# Tuning a minibinder against a DinB-like protein

The starting design was an 87-residue minibinder that lay against its target, a DinB-like domain-containing protein from Bacillaceae, mainly through helices 2, 3 and 5 and the C-terminal tail.

Target sequence: MNQLEESRLMVDWVEQLNEVKEELFFMPIQEGKCSPAEIFAHLTAWDQYTLEQHFESIGEGMVQFDPFPDFDSFNAKAAAQARNGADKSQLIREFMETRLRIIQYVESMPEEKRKQSFWIGSHRFTIESYIEDFLEHDRHHRKQIDKAVGIEEM

Starting binder: MRRKSREEVVREVRASVERLKALALSMSEEERRRAAREAFDEFLDSNDPEAGALYVLLKQGSPEAIAAVTEEEAISRVLALQPFLIQ

Backbone model:
């Protein structure tokens, strides 16, 4: 299965979470951990950042980007947005829309473009390797969420 | 989970990269794929730079690419995984 096919399957899985009870979506997946809501806010914020700051500019030929923002501040802001009045369907919709834009953008690229190097600060990536990291990150959180919400649905 | 400093990441990756290359090179392609998923989960669950470095090596796609990864590149790639750490 190629990267874009796997990424579309992630979107399909996320859509199914509309069936999860609202209160369960906002409960921590485990004591001391984020809720599904906070996880999706985190995923969406980084997807938006990546699309807007990197991928769109790579399409225009840019290869050198500023360093990543402070991770703790960025992640805390995303989590706070989830806690401050977002509802489940909004969080799900925002993730799906953002990820589909990334998929569509990458689908429009020549394969050679996906393998070209770019730098965020001093860190070298290709679009291909960046997406591989996203997919493993998705898989990790999908396992966490399935465990938490699957238990409750039984 | 406590975030590791840049210096801690550098030290732990530097200390382990040659052993991790030997381990990765001993695996089949299918074994590397499974081990990469496990290594990434360990990295996200424990913030262990060694697990991050193993993930980076296992995702190189070929034994030749694994062998070619420099210590500096492994360190850089592990530091670049930091955005994925939450909780």
């Amino acid at each position: 299965m190629n990267q874009l096919e796997e990424s579309r399957l992630m979107v399909d899985w996320v859509e199914q979470l509309n069936e999860v009870k609202e209160e369960l979506f906002f409960m921590p997946i485990q004591e001391g951990k984020c809720s599904p809501a906070e996880i999706f806010a985190h995923l969406t914020a980084w997807d938006q950042y990546t699309l807007e700051q990197h991928f769109e500019s790579i399409g225009e030929g840019m290869v050198q980007f500023d360093p990543f923002p402070d991770f703790d501040s960025f992640n805390a802001k995303a989590a706070a947005q989830a806690r401050n009045g977002a509802d489940k369907s909004q969080l799900i919709r925002e993730f799906m829309e953002t990820r589909l834009r990334i998929i569509q953008y990458v689908e429009s690229m020549p394969e050679e473009k996906r393998k070209q190097s770019f730098w965020i600060g001093s860190h070298r990536f290709t679009i291909e390797s960046y997406i591989e990291d996203f997919l493993e990150h998705d898989r990790h959180h999908r396992k966490q969420i399935d465990k938490a919400v699957g238990i409750e649905e039984m | 989970m406590r975030r590791k400093s840049r210096e801690e990441v550098v030290r732990e990756v530097r200390a382990s990269v040659e052993r991790l290359k030997a381990l990765a090179l001993s695996m089949s392609e299918e074994e590397r794929r499974r081990a990469a998923r496990e290594a990434f989960d360990e990295f996200l669950d424990s913030n262990d730079p060694e697990a991050g470095a193993l993930y980076v090596l296992l995702k190189q796609g070929s034994p030749e690419a694994i062998a070619a990864v420099t210590e500096e590149e492994a360190i850089s790639r592990v530091l670049a995984l930091q955005p994925f750490l939450i909780q």

Binder helices 2 and 3 faced a charged, histidine-rich target helix spanning E132 to K143. Helix 5 met a more aromatic surface, including target W46, F68, F71 and F134, and the tail reached target H42, N75 and H141. All structures and binding effects here were model predictions, so experiments might disagree.

Each candidate was made from the best design so far, called the template, and compared with it. Substitutions always refer to the binder.

## 1. A80->Y

A80, on helix 5, rested against target H123 and F125. In the model, A80->Y appeared to compromise binding. The tyrosine reached target F68, F125, Y130 and D133 but left H123. Touching more residues did not help, perhaps because the ring was too bulky here.

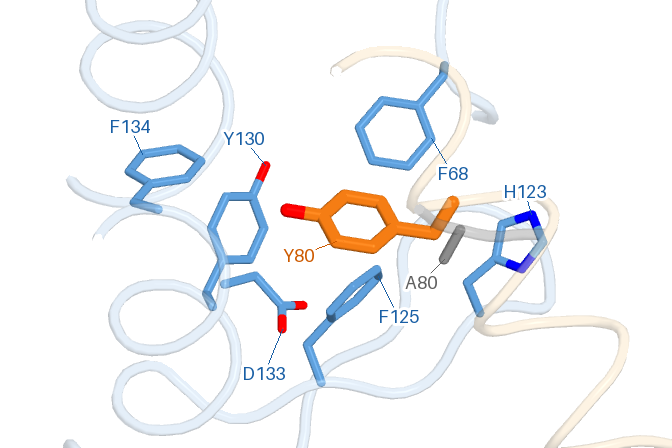
A80->Y, with the old side chain gray, the new one orange and target residues, including H123, F125 and Y130, blue. Dashes in these pictures mark polar contacts in a single prediction; a bond that most other predictions lack is treated as absent in the text.

## 2. L44->S

L44, on helix 2, leaned on target H140. The predicted effect of L44->S was neutral, and the template stayed. Serine still touched H140, and binder F40 and D45 picked up contacts with that histidine, possibly compensating for the smaller side chain.

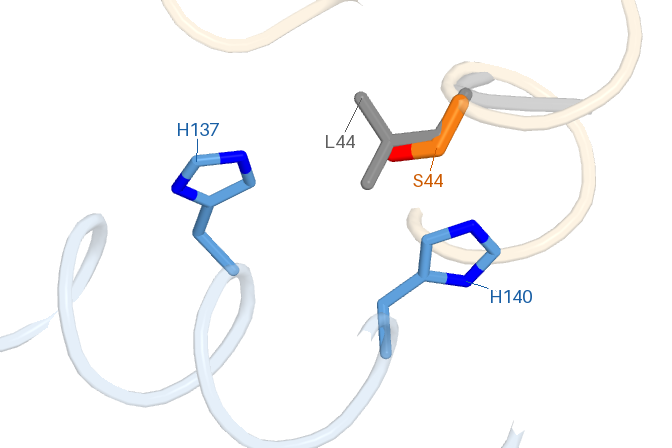
L44->S beside target H137 and H140.

## 3. P83->Y

P83, on helix 5, nestled among target W46, F68 and F71. With P83->Y, predicted affinity diminished versus the template. Tyrosine kept only F71, while binder Q82 lost F71 and the L85 backbone lost its hydrogen bond to target N75. The rigid ring probably fitted poorly and displaced its neighbours.

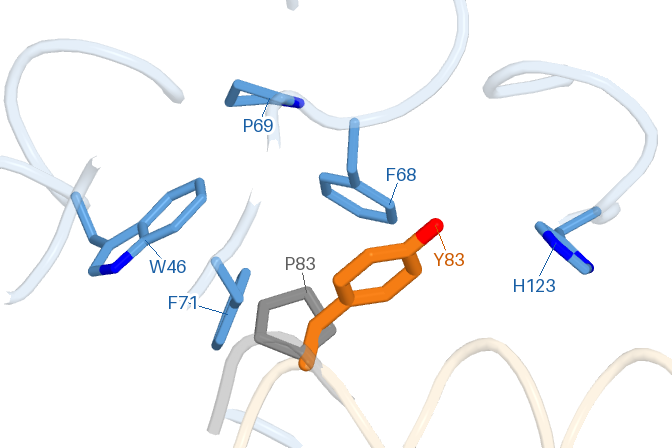
P83->Y with target W46, F68 and F71.

## 4. D41->N

D41, on helix 2, hydrogen-bonded to target H140 and formed a salt bridge with K143. D41->N brought modelled binding down. Asparagine preserved the hydrogen bond but not the salt bridge. Since the two side chains are similar in size, the missing charge was the likely cause.

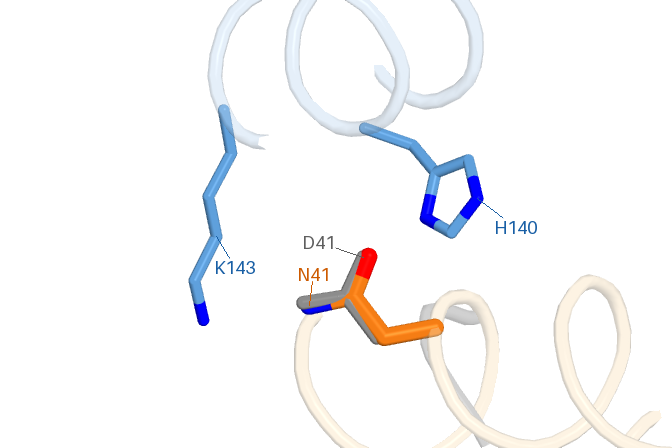
D41->N near target H140 and K143.

## 5. D45->F + L85->M

D45, on helix 2, only grazed target H140, while L85 in the tail bonded to target N75 through its backbone. According to the model, the pair weakened binding. F45 found no lasting partner, and M85 kept the backbone bond. An exposed hydrophobic ring may have been costly, but neither substitution was tested alone.

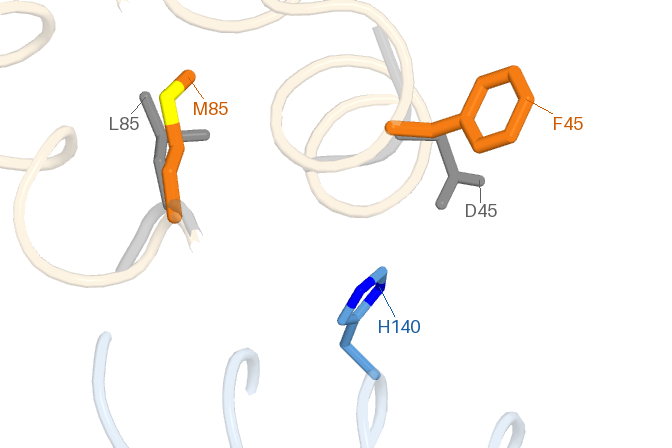
D45->F + L85->M with target H140.

## 6. Q87->P

Q87, the binder's last residue, brushed target K33 and C34. The computed effect of Q87->P was favorable, and this candidate became the template. Proline settled against C34, and their backbones formed a hydrogen bond. Binder P83 gained a backbone bond to target N75, while F84 lost one to target H137. Proline restricts backbone motion, which plausibly steadied the tail against the target loop.

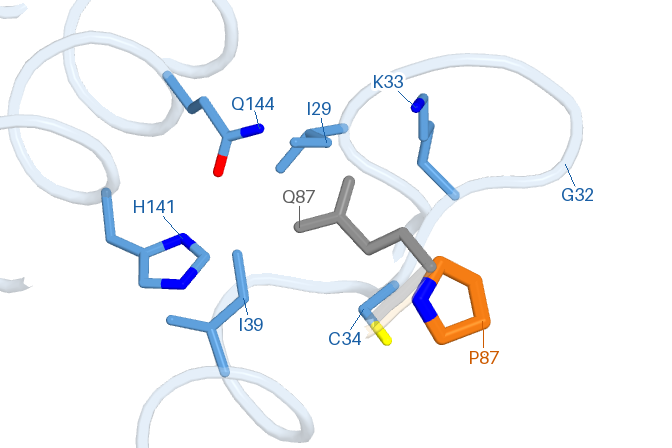
Q87->P with target K33, C34, I39 and H141.

## 7. D41->Y

In the new template, D41 paired with both R139 and K143 of the target and hydrogen-bonded to H140. Predicted affinity fell sharply with D41->Y. Tyrosine merely lay against H140, and binder R37 lost its hold on R139. Ring packing seemed a poor replacement for that polar network.

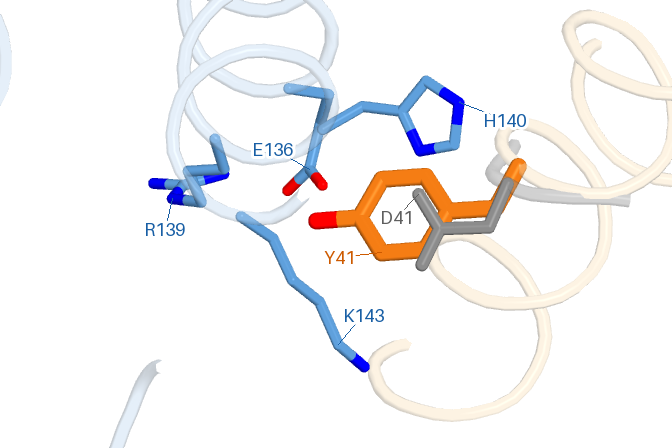
D41->Y among target E136, R139, H140 and K143.

## 8. D41->N

This substitution returned with P87 in place, where D41 engaged target R139, H140 and K143. Modelled binding was down against the template. N41 held H140 but formed neither salt bridge, again pointing to charge. A new bridge from binder R37 to target E136 apparently could not compensate.

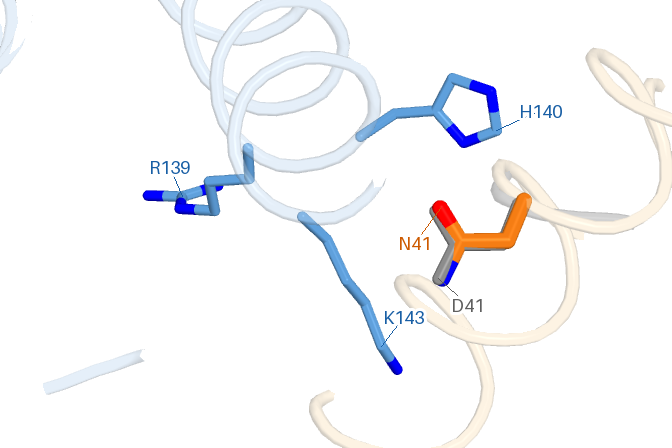
D41->N alongside target R139, H140 and K143.

## 9. D41->N + K59->Q

D41 bridged to target R139 and K143, while K59, on helix 3, bridged to target E132 and E136. In the prediction, the combination appeared to hurt binding. N41 retained only H140, and Q59 scarcely reached the glutamates. Lost charge pairing was the likely reason, though D41->N was already unfavorable alone, leaving the share of K59->Q unclear.

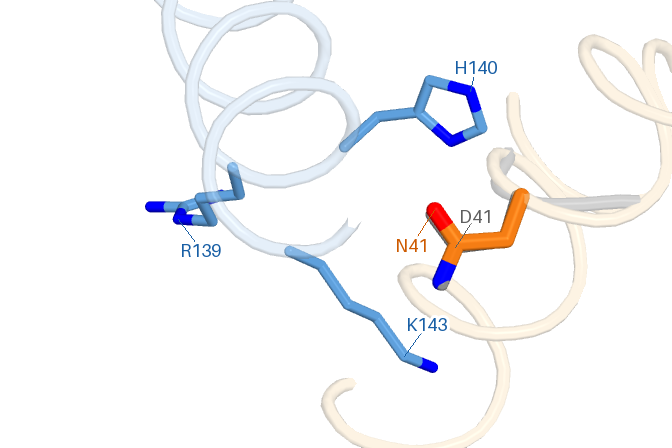
The D41->N substitution with target R139, H140 and K143.

## 10. R37->K + Y55->E

R37, on helix 2, lay along target R139 and made a backbone hydrogen bond with it, despite their like charges. Y55, on helix 3, hydrogen-bonded to target D133 and touched E136. The pair's computed effect was strongly unfavorable. Those contacts vanished, leaving K37 near positive R139 and E55 near negative D133. Adding an acid to an acidic patch probably hurt, although the two effects were not separated.

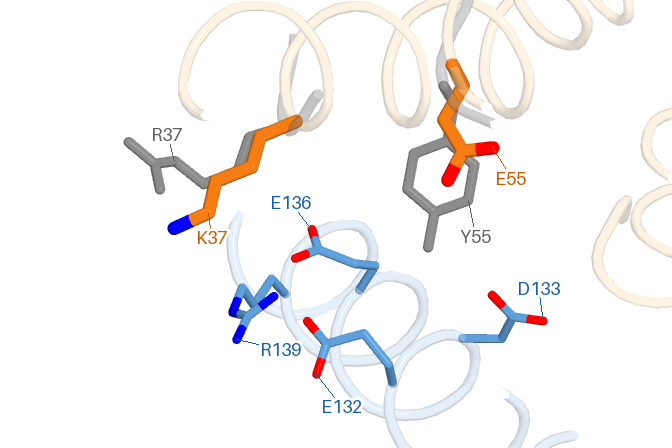
R37->K + Y55->E with target E132, D133, E136 and R139.

## 11. S76->Q + F84->T

On helix 5, S76 hydrogen-bonded to target H123, and F84 pressed against target D133, F134 and H137. Predicted affinity dropped far below the template's. Q76 kept the bonds to H123, but T84 touched only H137, and the tail lost its backbone bonds to target N75 and C34. These changes suggested, without proving it, that the phenyl ring had anchored this end of the binder.

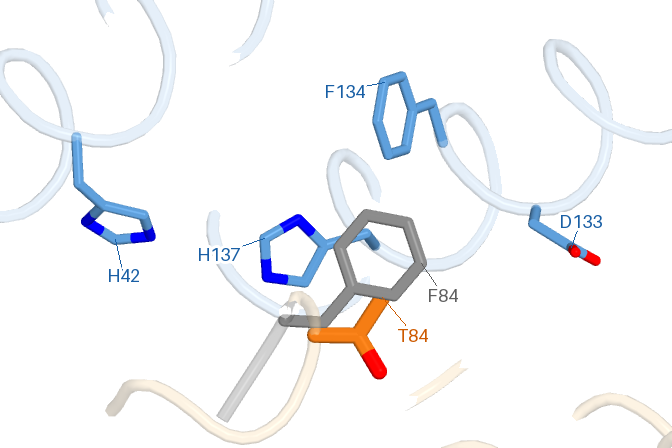
F84->T with target H42, D133, F134 and H137.

## 12. L57->V + P83->R

L57, on helix 3, had no stable contact with the target. P83 touched target W46 and F71, with a backbone bond to N75. Modelled binding rose greatly, and both substitutions entered the template.

R83 kept those contacts and added target F68, while V57 stayed out of contact. Binder F40 also gained target H140, and L81 gained D133. Arginine's flexible chain and flat, positive tip can lie against aromatic rings, which might explain why it fared differently from tyrosine. An indirect contribution from V57 remained possible.

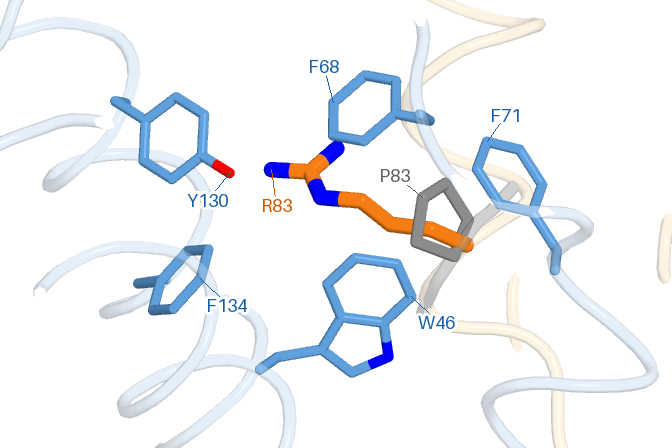
P83->R among target W46, F68, F71, Y130 and F134.

## 13. A80->V + R83->P

A80 now touched only target H123, and R83 lay against target W46, F68 and F71. Per the model, this pair appeared to impair binding. V80 reached target F68 and F125 as well as H123, but P83 lacked the F68 contact, and binder E73 lost its salt bridge to target R124. The result fitted a preference for arginine at 83, a small residue at 80, or both.

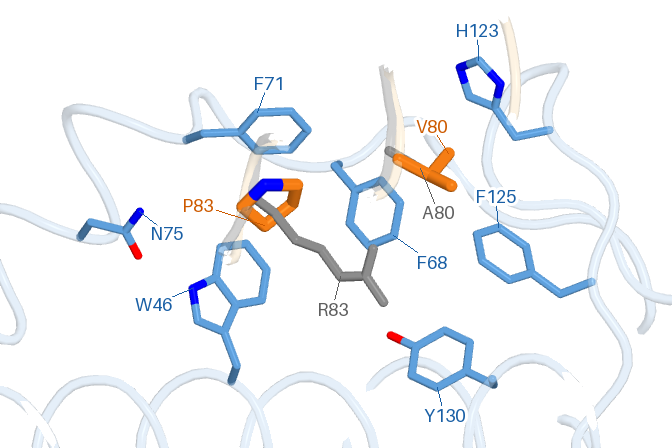
A80->V + R83->P with target W46, F68, F71, H123 and F125.

## 14. D41->K + L81->I

D41 still engaged target R139, H140 and K143, and L81, on helix 5, touched target D133. The predicted effect was unfavorable. K41 lost the salt bridges and only skimmed H140, while I81 hardly met D133. A penalty for reversing the charge would match the other results at 41, though I81 may have contributed.

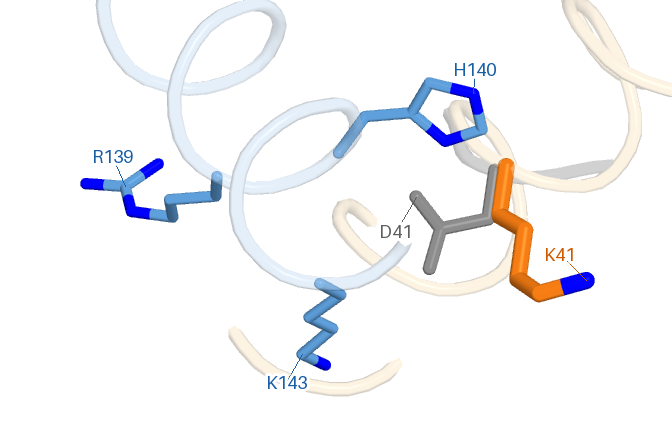
D41->K near target R139, H140 and K143.

## 15. R37->M + L44->I

R37 lay along target R139, and L44 against target H140. Predicted affinity was roughly retained, and the template was left unchanged. M37 preserved the packing and backbone bond without the like charge, and I44 still met H140. Position 37 therefore seemed not to need a positive charge.

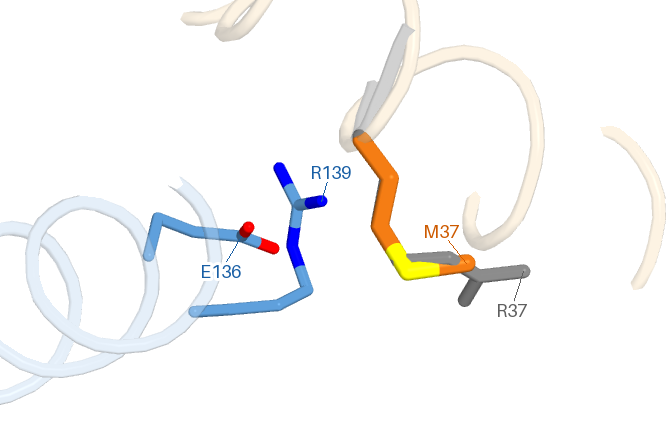
R37->M beside target E136 and R139.

## The resulting design

The best design was candidate 12, carrying L57->V + P83->R + Q87->P. Its predicted binding was far better than the starting design's, and its interface was modelled with confidence.

Final binder: MRRKSREEVVREVRASVERLKALALSMSEEERRRAAREAFDEFLDSNDPEAGALYVVLKQGSPEAIAAVTEEEAISRVLALQRFLIP

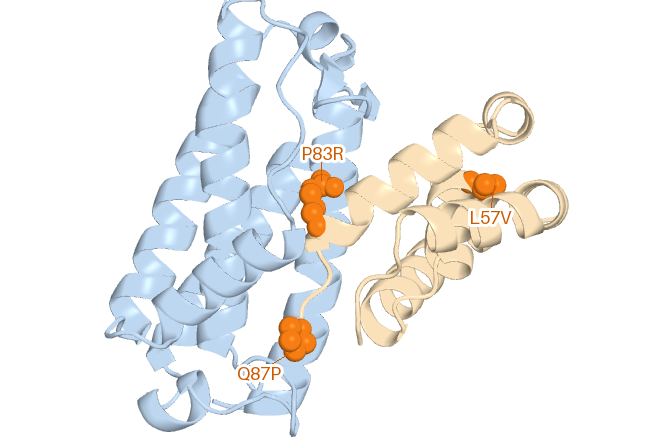
The whole final complex, with the target pale blue, the binder pale orange and side chains that differ from the start as orange spheres.

## What this target wants

Along the target's charged helix, the predictions favored complementary polar groups. The clearest case was aspartate at binder position 41, facing target R139 and K143. Tyrosine at 55 and lysine at 59 appeared to suit target E132, D133 and E136, although both were changed only in pairs. Position 44 tolerated serine or isoleucine, and 37 tolerated methionine.

On the aromatic surface, the favored binder had a small alanine at 80, a long, flexible arginine at 83 and a hydrophobic phenylalanine at 84. Proline at 87 was preferred to glutamine against target C34.

The predictions argued against removing the charge at 41 or placing tyrosine at 80 or 83. More tentatively, they also disfavored an acid at 55 and a small side chain at 84.